# Mutating a minibinder against ATP synthase subunit delta

The target is ATP synthase subunit delta from Streptococcus.

Target sequence: MDKKEMLLVDSYAAPFVQLVIEKNQSQLVFPIMDQVLDLVAETQLTGFLNNIAVPKDKKAEILQSFLPTGSELVDHLFKVLIQNQREELLEAILKESLSRLEVETNMFEVILESAYALSEEQLAALLPLVQEKMKIGVRTVRQVIDQDLIGGFVITANHKRIDASIRNQLQTVKEKMK

Starting binder sequence: NFEKLILRLKILMMFYNFFKEELEKMGDDDEEAEEIMEKLEILAKKIEKIKKKIKREKKKKKKKKKKQ

The predicted pose of the binder on its target:
């Protein structure tokens, strides 16, 4: 994304995020933005919206089909993008808005890497430790399977990482044996 | 979610109709026509799968309504 487009995306995302925070609606807006972003990815909508052969009224019609989203603030954002003929920026604006909201609320997606999927009991025991160690709230958890870990887990959130894998523990044992 | 399936179907059908109209404008010798036909085939398969899911969800809703 070039510098000019980044500035334009910011010009939509910043005021939207400010309103969500002022109205204390982040808990409502988080799942709505996740759902829209999932649908945009599943249909490859951004590619269609960037296609110059697609008439402007078709691009507007597609965004209108999301309304009502469940949030008046999200609905207003969609309507502004339609009015300004900037439908192609929807995905970028929602991603930037999501990132800003995570920082402002201190509620983050936690990426959990493990050799095997953790049980519900293991997750329930782990999340309070993540919150305490990283000083964050957990908005959602994304599990990623990586068998190279051998066992244990790696937690990533807010650009911080906790490596409690067996791979790492074996390295610690080697250091102690020196 | 039933409403998410309906919306996905609507969006994919809009894509399908757009590419179908583009193909109808092309001559037999247009080199882009093969790419568009492939897109239409992929879209048609996705649309059919979603229509089947919607039909199953309608049956579930009809059964719940009778139990009320």
């Amino acid at each position: 994304m070039d510098k000019k487009e980044m500035l334009l995306v910011d010009s939509y995302a910043a005021p939207f995020v400010q309103l969500v925070i002022e109205k204390n609606q982040s808990q409502l807006v988080f799942p709505i933005m996740d759902q829209v972003l999932d649908l945009v990815a599943e249909t490859q909508l951004t590619g269609f919206l960037n296609n110059i052969a697609v008439p402007k009224d078709k691009k507007a019609e597609i965004l209108q089909s999301f309304l009502p989203t469940g949030s008046e603030l999200v609905d207003h954002l969609f309507k502004v993008l339609i009015q300004n003929q900037r439908e192609e920026l929807l995905e970028a604006i929602l991603k930037e808005s999501l990132s800003r909201l995570e920082v402002e609320t201190n509620m983050f997606e936690v990426i959990l890497e493990s050799a095997y999927a953790l049980s519900e009991e293991q997750l329930a025991a782990l999340l309070p430790l993540v919150q305490e160690k990283m000083k964050i709230g957990v908005r959602t958890v994304r599990q990623v399977i990586d068998q190279d870990l051998i066992g244990g887990f790696v937690i990533t959130a807010n650009h911080k990482r906790i490596d409690a894998s067996i791979r790492n523990q074996l390295q610690t044992v080697k250091e102690k044996m020196k | 979610n039933f409403e998410k399936l309906i919306l996905r179907l609507k969006i994919l059908m809009m894509f399908y109709n757009f590419f179908k109209e583009e193909l109808e404008k092309m001559g037999d010798d247009d080199e882009e026509a093969e790419e568009i036909m492939e897109k239409l085939e992929i879209l048609a398969k996705k649309i059919e799968k979603i229509k089947k899911k919607i039909k199953r969800e309608k049956k579930k809703k009809k059964k719940k309504k009778k139990k009320q």

All structures and binding effects here are computed by a model rather than measured.

## Trial 1: F15L + F18V

F15L + F18V is predicted to bind much more weakly than the template, the best design so far, which for now is the starting sequence. In the binder's first helix, F15 lies against target T43, L45, F48 and I62, while F18 covers target F48, V54 and P55. The smaller side chains may underfill this largely hydrophobic surface, but the variant cannot be placed reliably, so its contacts are unknown.

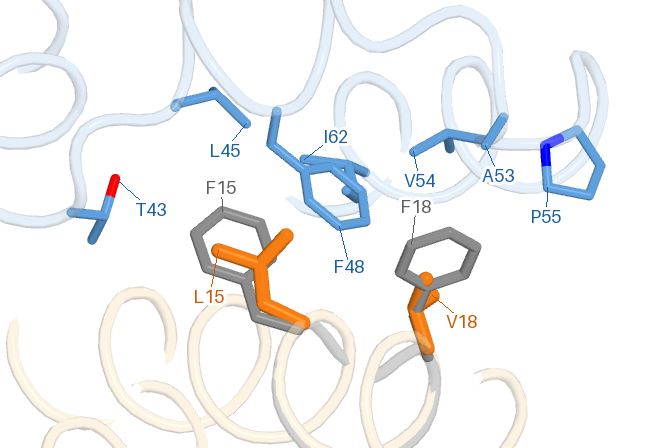
F15L + F18V overlaid on the template's pose, with old side chains in gray, new ones in orange and target residues, including T43, F48 and V54, in blue. In every panel, a dashed line is a polar contact in that particular model; a bond that most other predictions lack is treated as absent in the text.

## Trial 2: L7K + K64E

Predicted affinity is lower with L7K + K64E, and the template stays. Binder L7 rests on target L39, S65 and F66, whereas K64, in the binder's second helix, has no stable contact. The variant's pose is uncertain. A charge beside nonpolar target residues is a plausible cost, although the two mutations are not separated.

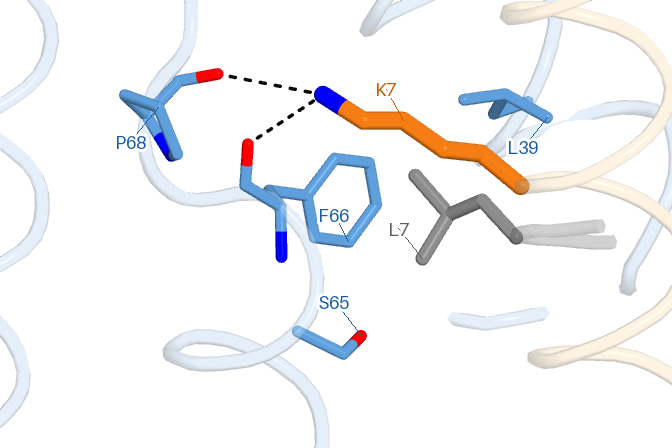
L7K near target L39, S65, F66 and P68.

## Trial 3: F15H + F18V

F15H + F18V is predicted to be damaging and is set aside. Both binder phenylalanines touch target F48 in the template. Histidine offers a smaller, more polar ring and valine has none, so lost packing may be responsible, but no dependable pose is available to confirm it.

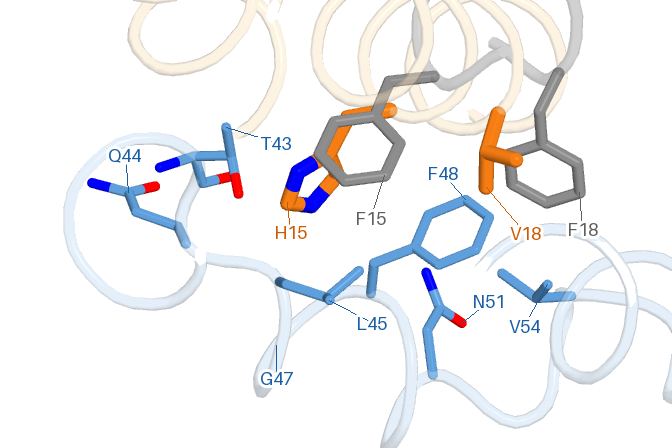
F15H + F18V with target T43, L45, F48 and V54.

## Trial 4: K10S + F19P

With K10S + F19P, predicted affinity is far lower, so neither mutation is kept. Binder K10 ordinarily leans on target S65, and binder F19 on target F48. The new contacts are unresolved. Serine has a shorter reach than lysine, and proline, which lacks a backbone amide hydrogen, may distort the binding helix.

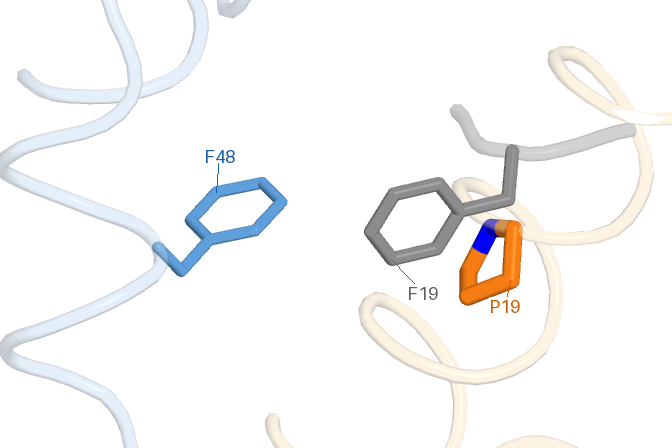
F19P beside target F48.

## Trial 5: I11P + L12K

The pair I11P + L12K is predicted to be severely damaging and is dropped. Binder I11 sits among target L39, T43 and F66, and binder L12 also meets T43. The variant finds no convincing placement. A proline here could disrupt the middle of the contact face, while lysine adds a charge next to it.

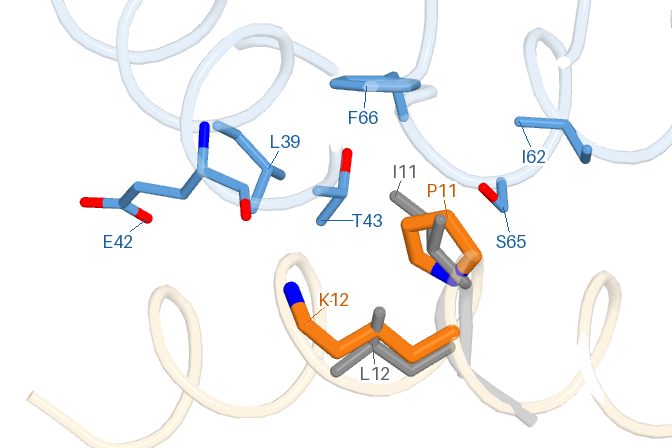
I11P + L12K overlaid on the template's pose, near target L39, T43 and F66.

## Trial 6: F18Y

F18Y alone is predicted to bind far more weakly, leaving the template unchanged. Tyrosine adds only a hydroxyl to the binder ring that contacts target F48, V54 and P55. That patch may lack room or a hydrogen-bond partner for the group, though the variant's geometry is too uncertain to tell. Even a conservative substitution can carry a large predicted cost.

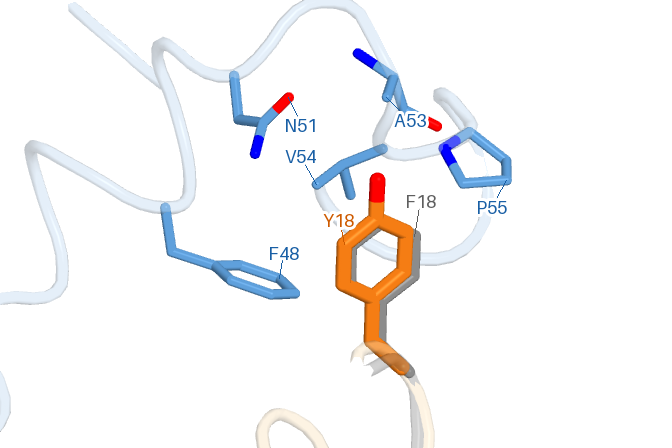
F18Y overlaid on the template's pose, with target F48, N51, V54 and P55.

## Trial 7: M14K + F18Q

M14K + F18Q lowers predicted affinity and is not retained. Binder M14 packs against target E61 and I62, one helical turn from binder F18. Lysine could in principle pair with target E61, but no reliable pose supports this. Both mutations make hydrophobic contact residues polar, which may explain the loss.

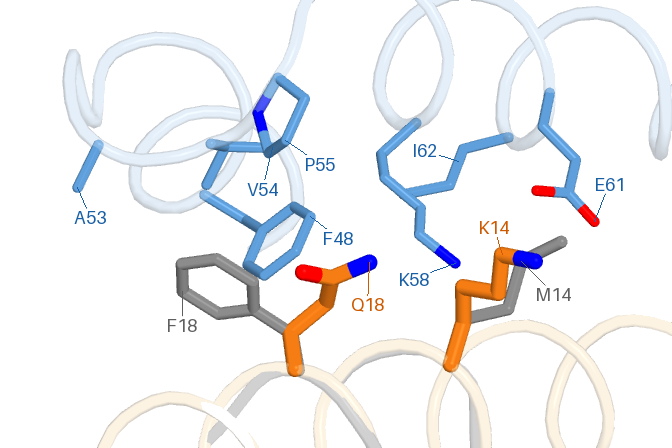
M14K + F18Q overlaid on the template's pose, with target F48, V54, E61 and I62.

## Trial 8: F19L

The single mutation F19L is predicted to be highly damaging, so the template keeps F19 and its contact with target F48. Where leucine would sit is unclear. Because it is also hydrophobic, the result suggests that the size or flat shape of the ring matters here.

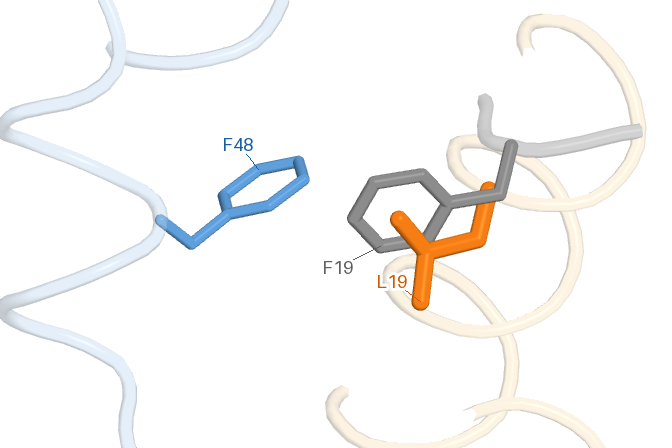
F19L next to target F48.

## Trial 9: R8H + K10E

Predicted affinity falls sharply with R8H + K10E, and the pair is discarded. Binder R8 touches target L39 and forms a salt bridge with target E42, while binder K10 meets target S65. The variant has no well-defined pose. A mostly neutral histidine and an added glutamate may make the helix a poorer match for the target's acidic residues.

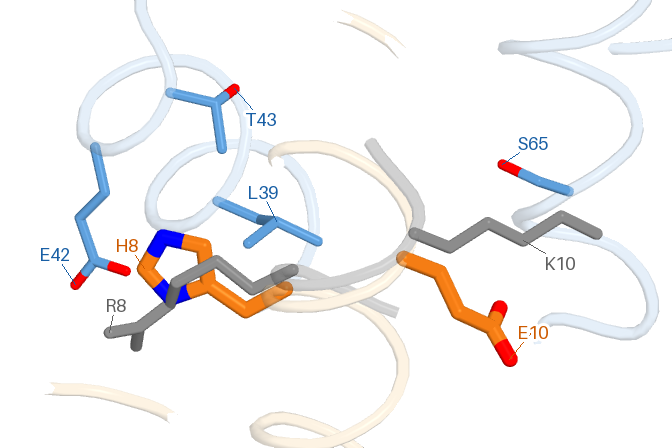
R8H + K10E with target L39, E42, T43 and S65.

## Trial 10: L7S + F18N

L7S + F18N is predicted to bind much more weakly, and the template stands. Small polar residues replace the binder's contacts with two target patches, one around L39 and F66, the other around F48 and V54. Losing hydrophobic coverage at both is a likely cause, although the new arrangement cannot be established.

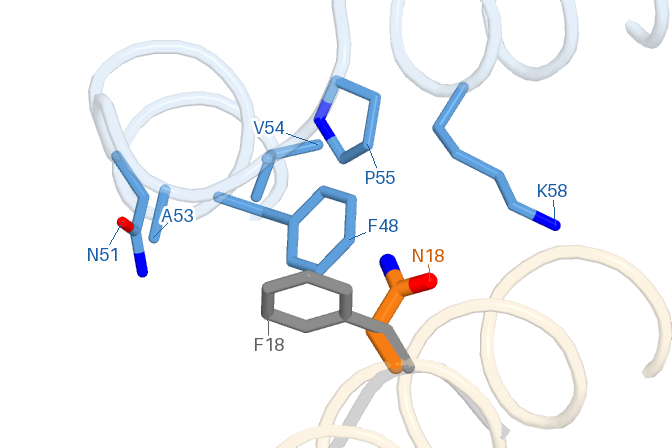
F18N overlaid on the template's pose, near target F48, V54 and P55.

## Trial 11: R8E + F19N

R8E + F19N is predicted to be damaging and is left behind. In the template's geometry, glutamate would face target E42, turning a salt bridge into a like-charge pair, and asparagine would remove an aromatic contact with target F48. Either could contribute, and the variant's own placement is doubtful.

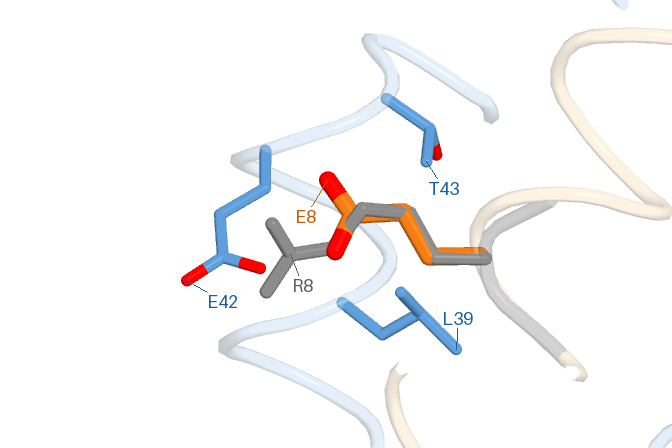
R8E near target L39, E42 and T43.

## Trial 12: L7N + F15D

For L7N + F15D, predicted affinity is far lower, so the template is retained. Binder L7 and F15 both cover largely nonpolar target surface. No trustworthy pose emerges, but asparagine may suit target L39 and F66 poorly, and burying a charged aspartate near target L45, F48 and I62 would probably be costly.

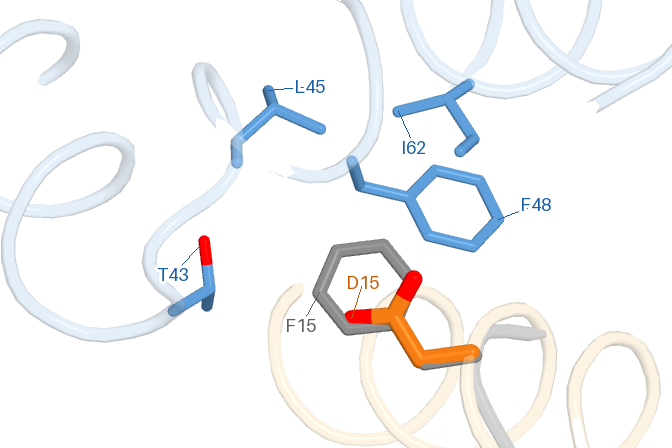
F15D overlaid on the template's pose, with target T43, L45, F48 and I62.

## Trial 13: R8K

R8K is predicted to bind much more tightly and becomes the template. Like arginine, lysine touches target L39 and forms a salt bridge with target E42. Nearby, binder K4 gains a contact with target L39 while binder I11 loses one. The slimmer cation may let the helix settle differently, but these modest shifts do not explain so large a gain.

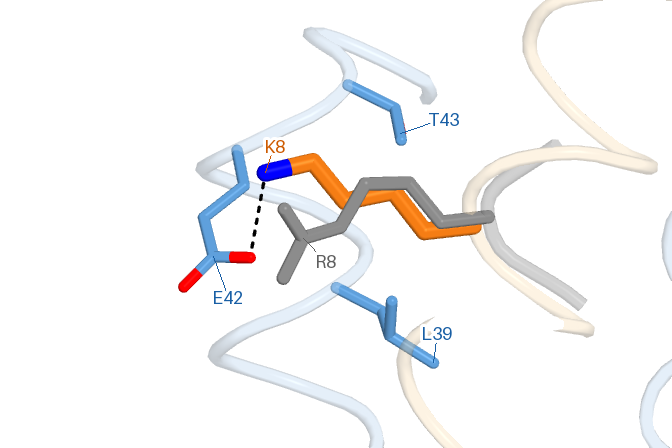
R8K with target L39, E42 and T43.

## Trial 14: K8G + F18W

On the new template, K8G + F18W is predicted to be strongly damaging, and it is not carried forward. Glycine loses the salt bridge to target E42 and only grazes target L39 and T43. Tryptophan keeps the contacts with target F48, V54 and P55 and adds A53. Elsewhere, binder K4 reaches target D38, and binder I11 regains target L39.

Added contacts thus need not mean higher predicted affinity. The missing charge pair, glycine's low helix propensity or tryptophan's bulk could each contribute.

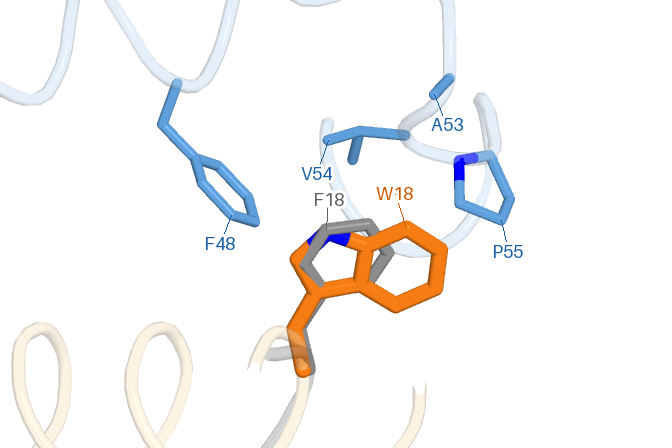
F18W with target F48, A53, V54 and P55.

## Trial 15: L7M + F15Q

L7M + F15Q is predicted to be advantageous, and both mutations join R8K in the template. Methionine preserves leucine's contacts with target L39, S65 and F66. Glutamine gives up packing against target L45 and I62, but still touches target F48 and makes a hydrogen bond to the backbone of target T43. Binder M14 also picks up target S65, second-helix K46 hydrogen-bonds to target Q44, and binder K8 loses contact with target L39.

A neutral polar group with a partner may compensate for lost hydrophobic packing, while flexible methionine keeps its patch covered. Neither mutation can be credited alone.

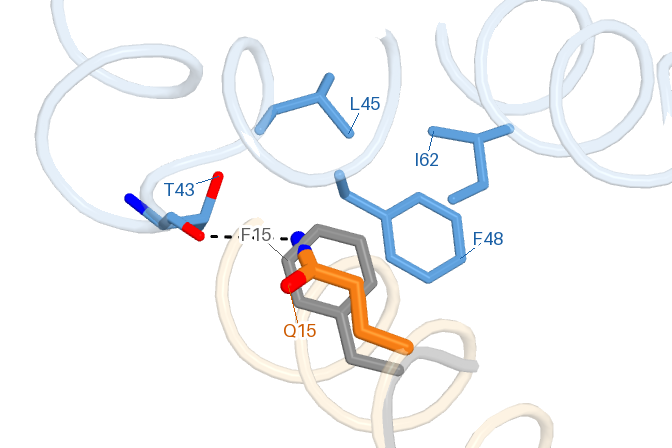
F15Q with target T43, L45, F48 and I62.

## Trial 16: K8M + F18L

Predicted affinity is much lower with K8M + F18L, so the template does not change. Methionine lies against target L39, E42 and T43 but cannot keep lysine's salt bridge to E42, and binder K4 loses its contact with target L39. Leucine still meets target F48, V54 and P55 and also reaches K58. Nonpolar packing appears not to replace the charge, the aromatic ring, or perhaps both.

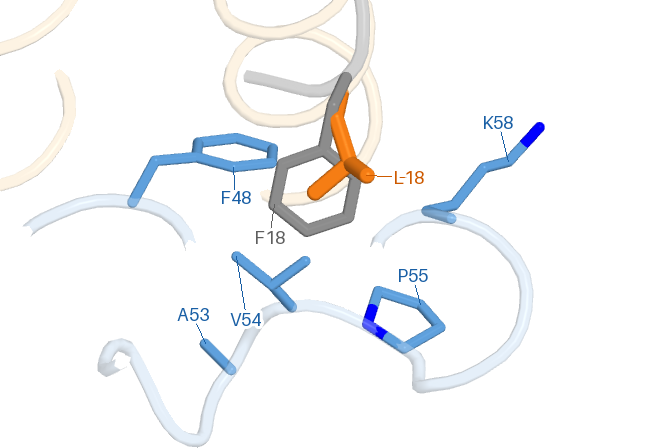
F18L with target F48, V54, P55 and K58.

## Trial 17: L12Q

L12Q is predicted to be tolerated, with about the same affinity, and the template keeps L12. Glutamine touches target T43 as leucine does, while binder M14 loses its contact with target S65. This suggests that binder position 12 does not strictly need a hydrophobic side chain.

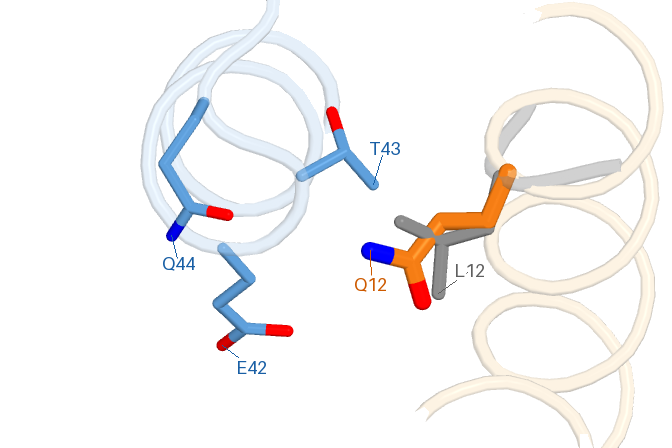
L12Q beside target E42, T43 and Q44.

## Trial 18: K4H + L40V

K4H + L40V is predicted to bind more tightly and becomes the template. Before the mutation, binder K4 forms salt bridges with target D38 and E42 and touches target L39. Histidine keeps the L39 contact and trades the salt bridges for a hydrogen bond to E42. Binder position 40, in the second helix, has no lasting target contact with either side chain.

The compact ring may fit this end of the interface better, or valine may act through the binder's own fold. The contacts do not settle which.

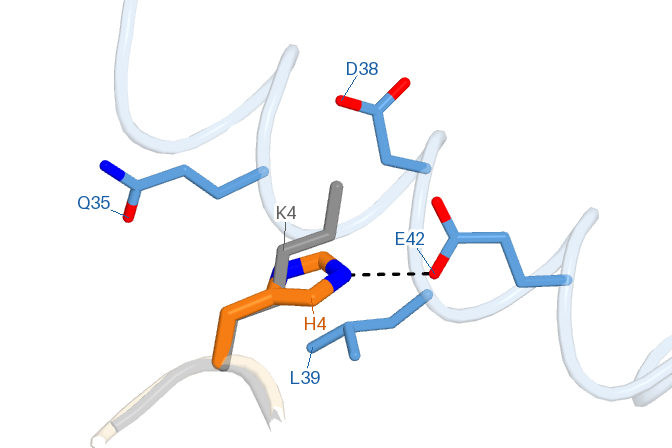
K4H with target Q35, D38, L39 and E42.

## The resulting design and what the target wants

The best design carries K4H + L7M + R8K + F15Q + L40V. Its interface is modelled with confidence, and it is predicted to bind far more tightly than the starting binder.

Final binder sequence: NFEHLIMKLKILMMQYNFFKEELEKMGDDDEEAEEIMEKVEILAKKIEKIKKKIKREKKKKKKKKKKQ

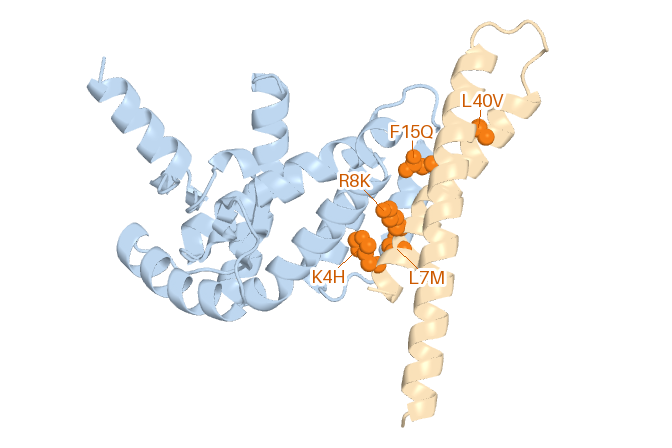
The whole final complex, with the target in pale blue, the binder in pale orange and side chains that differ from the start as orange spheres.

The predictions favor a binder whose first helix spans two hydrophobic target patches. Binder M7 and I11 cover the region around target L39, T43 and F66, and binder F18 and F19 meet target F48, with F18 extending to V54 and P55. Between them, binder M14 rests on target E61 and I62. Phenylalanine is favored at binder positions 18 and 19, where F18Y and F19L each sharply lower predicted affinity.

Polar residues are favored where they have partners. Lysine at binder position 8, opposite target E42, has the clearest support, outperforming arginine as a single mutation. Binder H4 and Q15 hydrogen-bond to target E42 and the target T43 backbone, respectively, though each arrives with another mutation. Binder K46 adds a hydrogen bond to target Q44, and binder position 12 accepts leucine or glutamine.

The predictions disfavor variants that put proline in the binding helix, remove the positive charge at binder position 8, or place charged or small polar residues against the hydrophobic patches. Those cautions come from paired mutations, so the share of each is uncertain.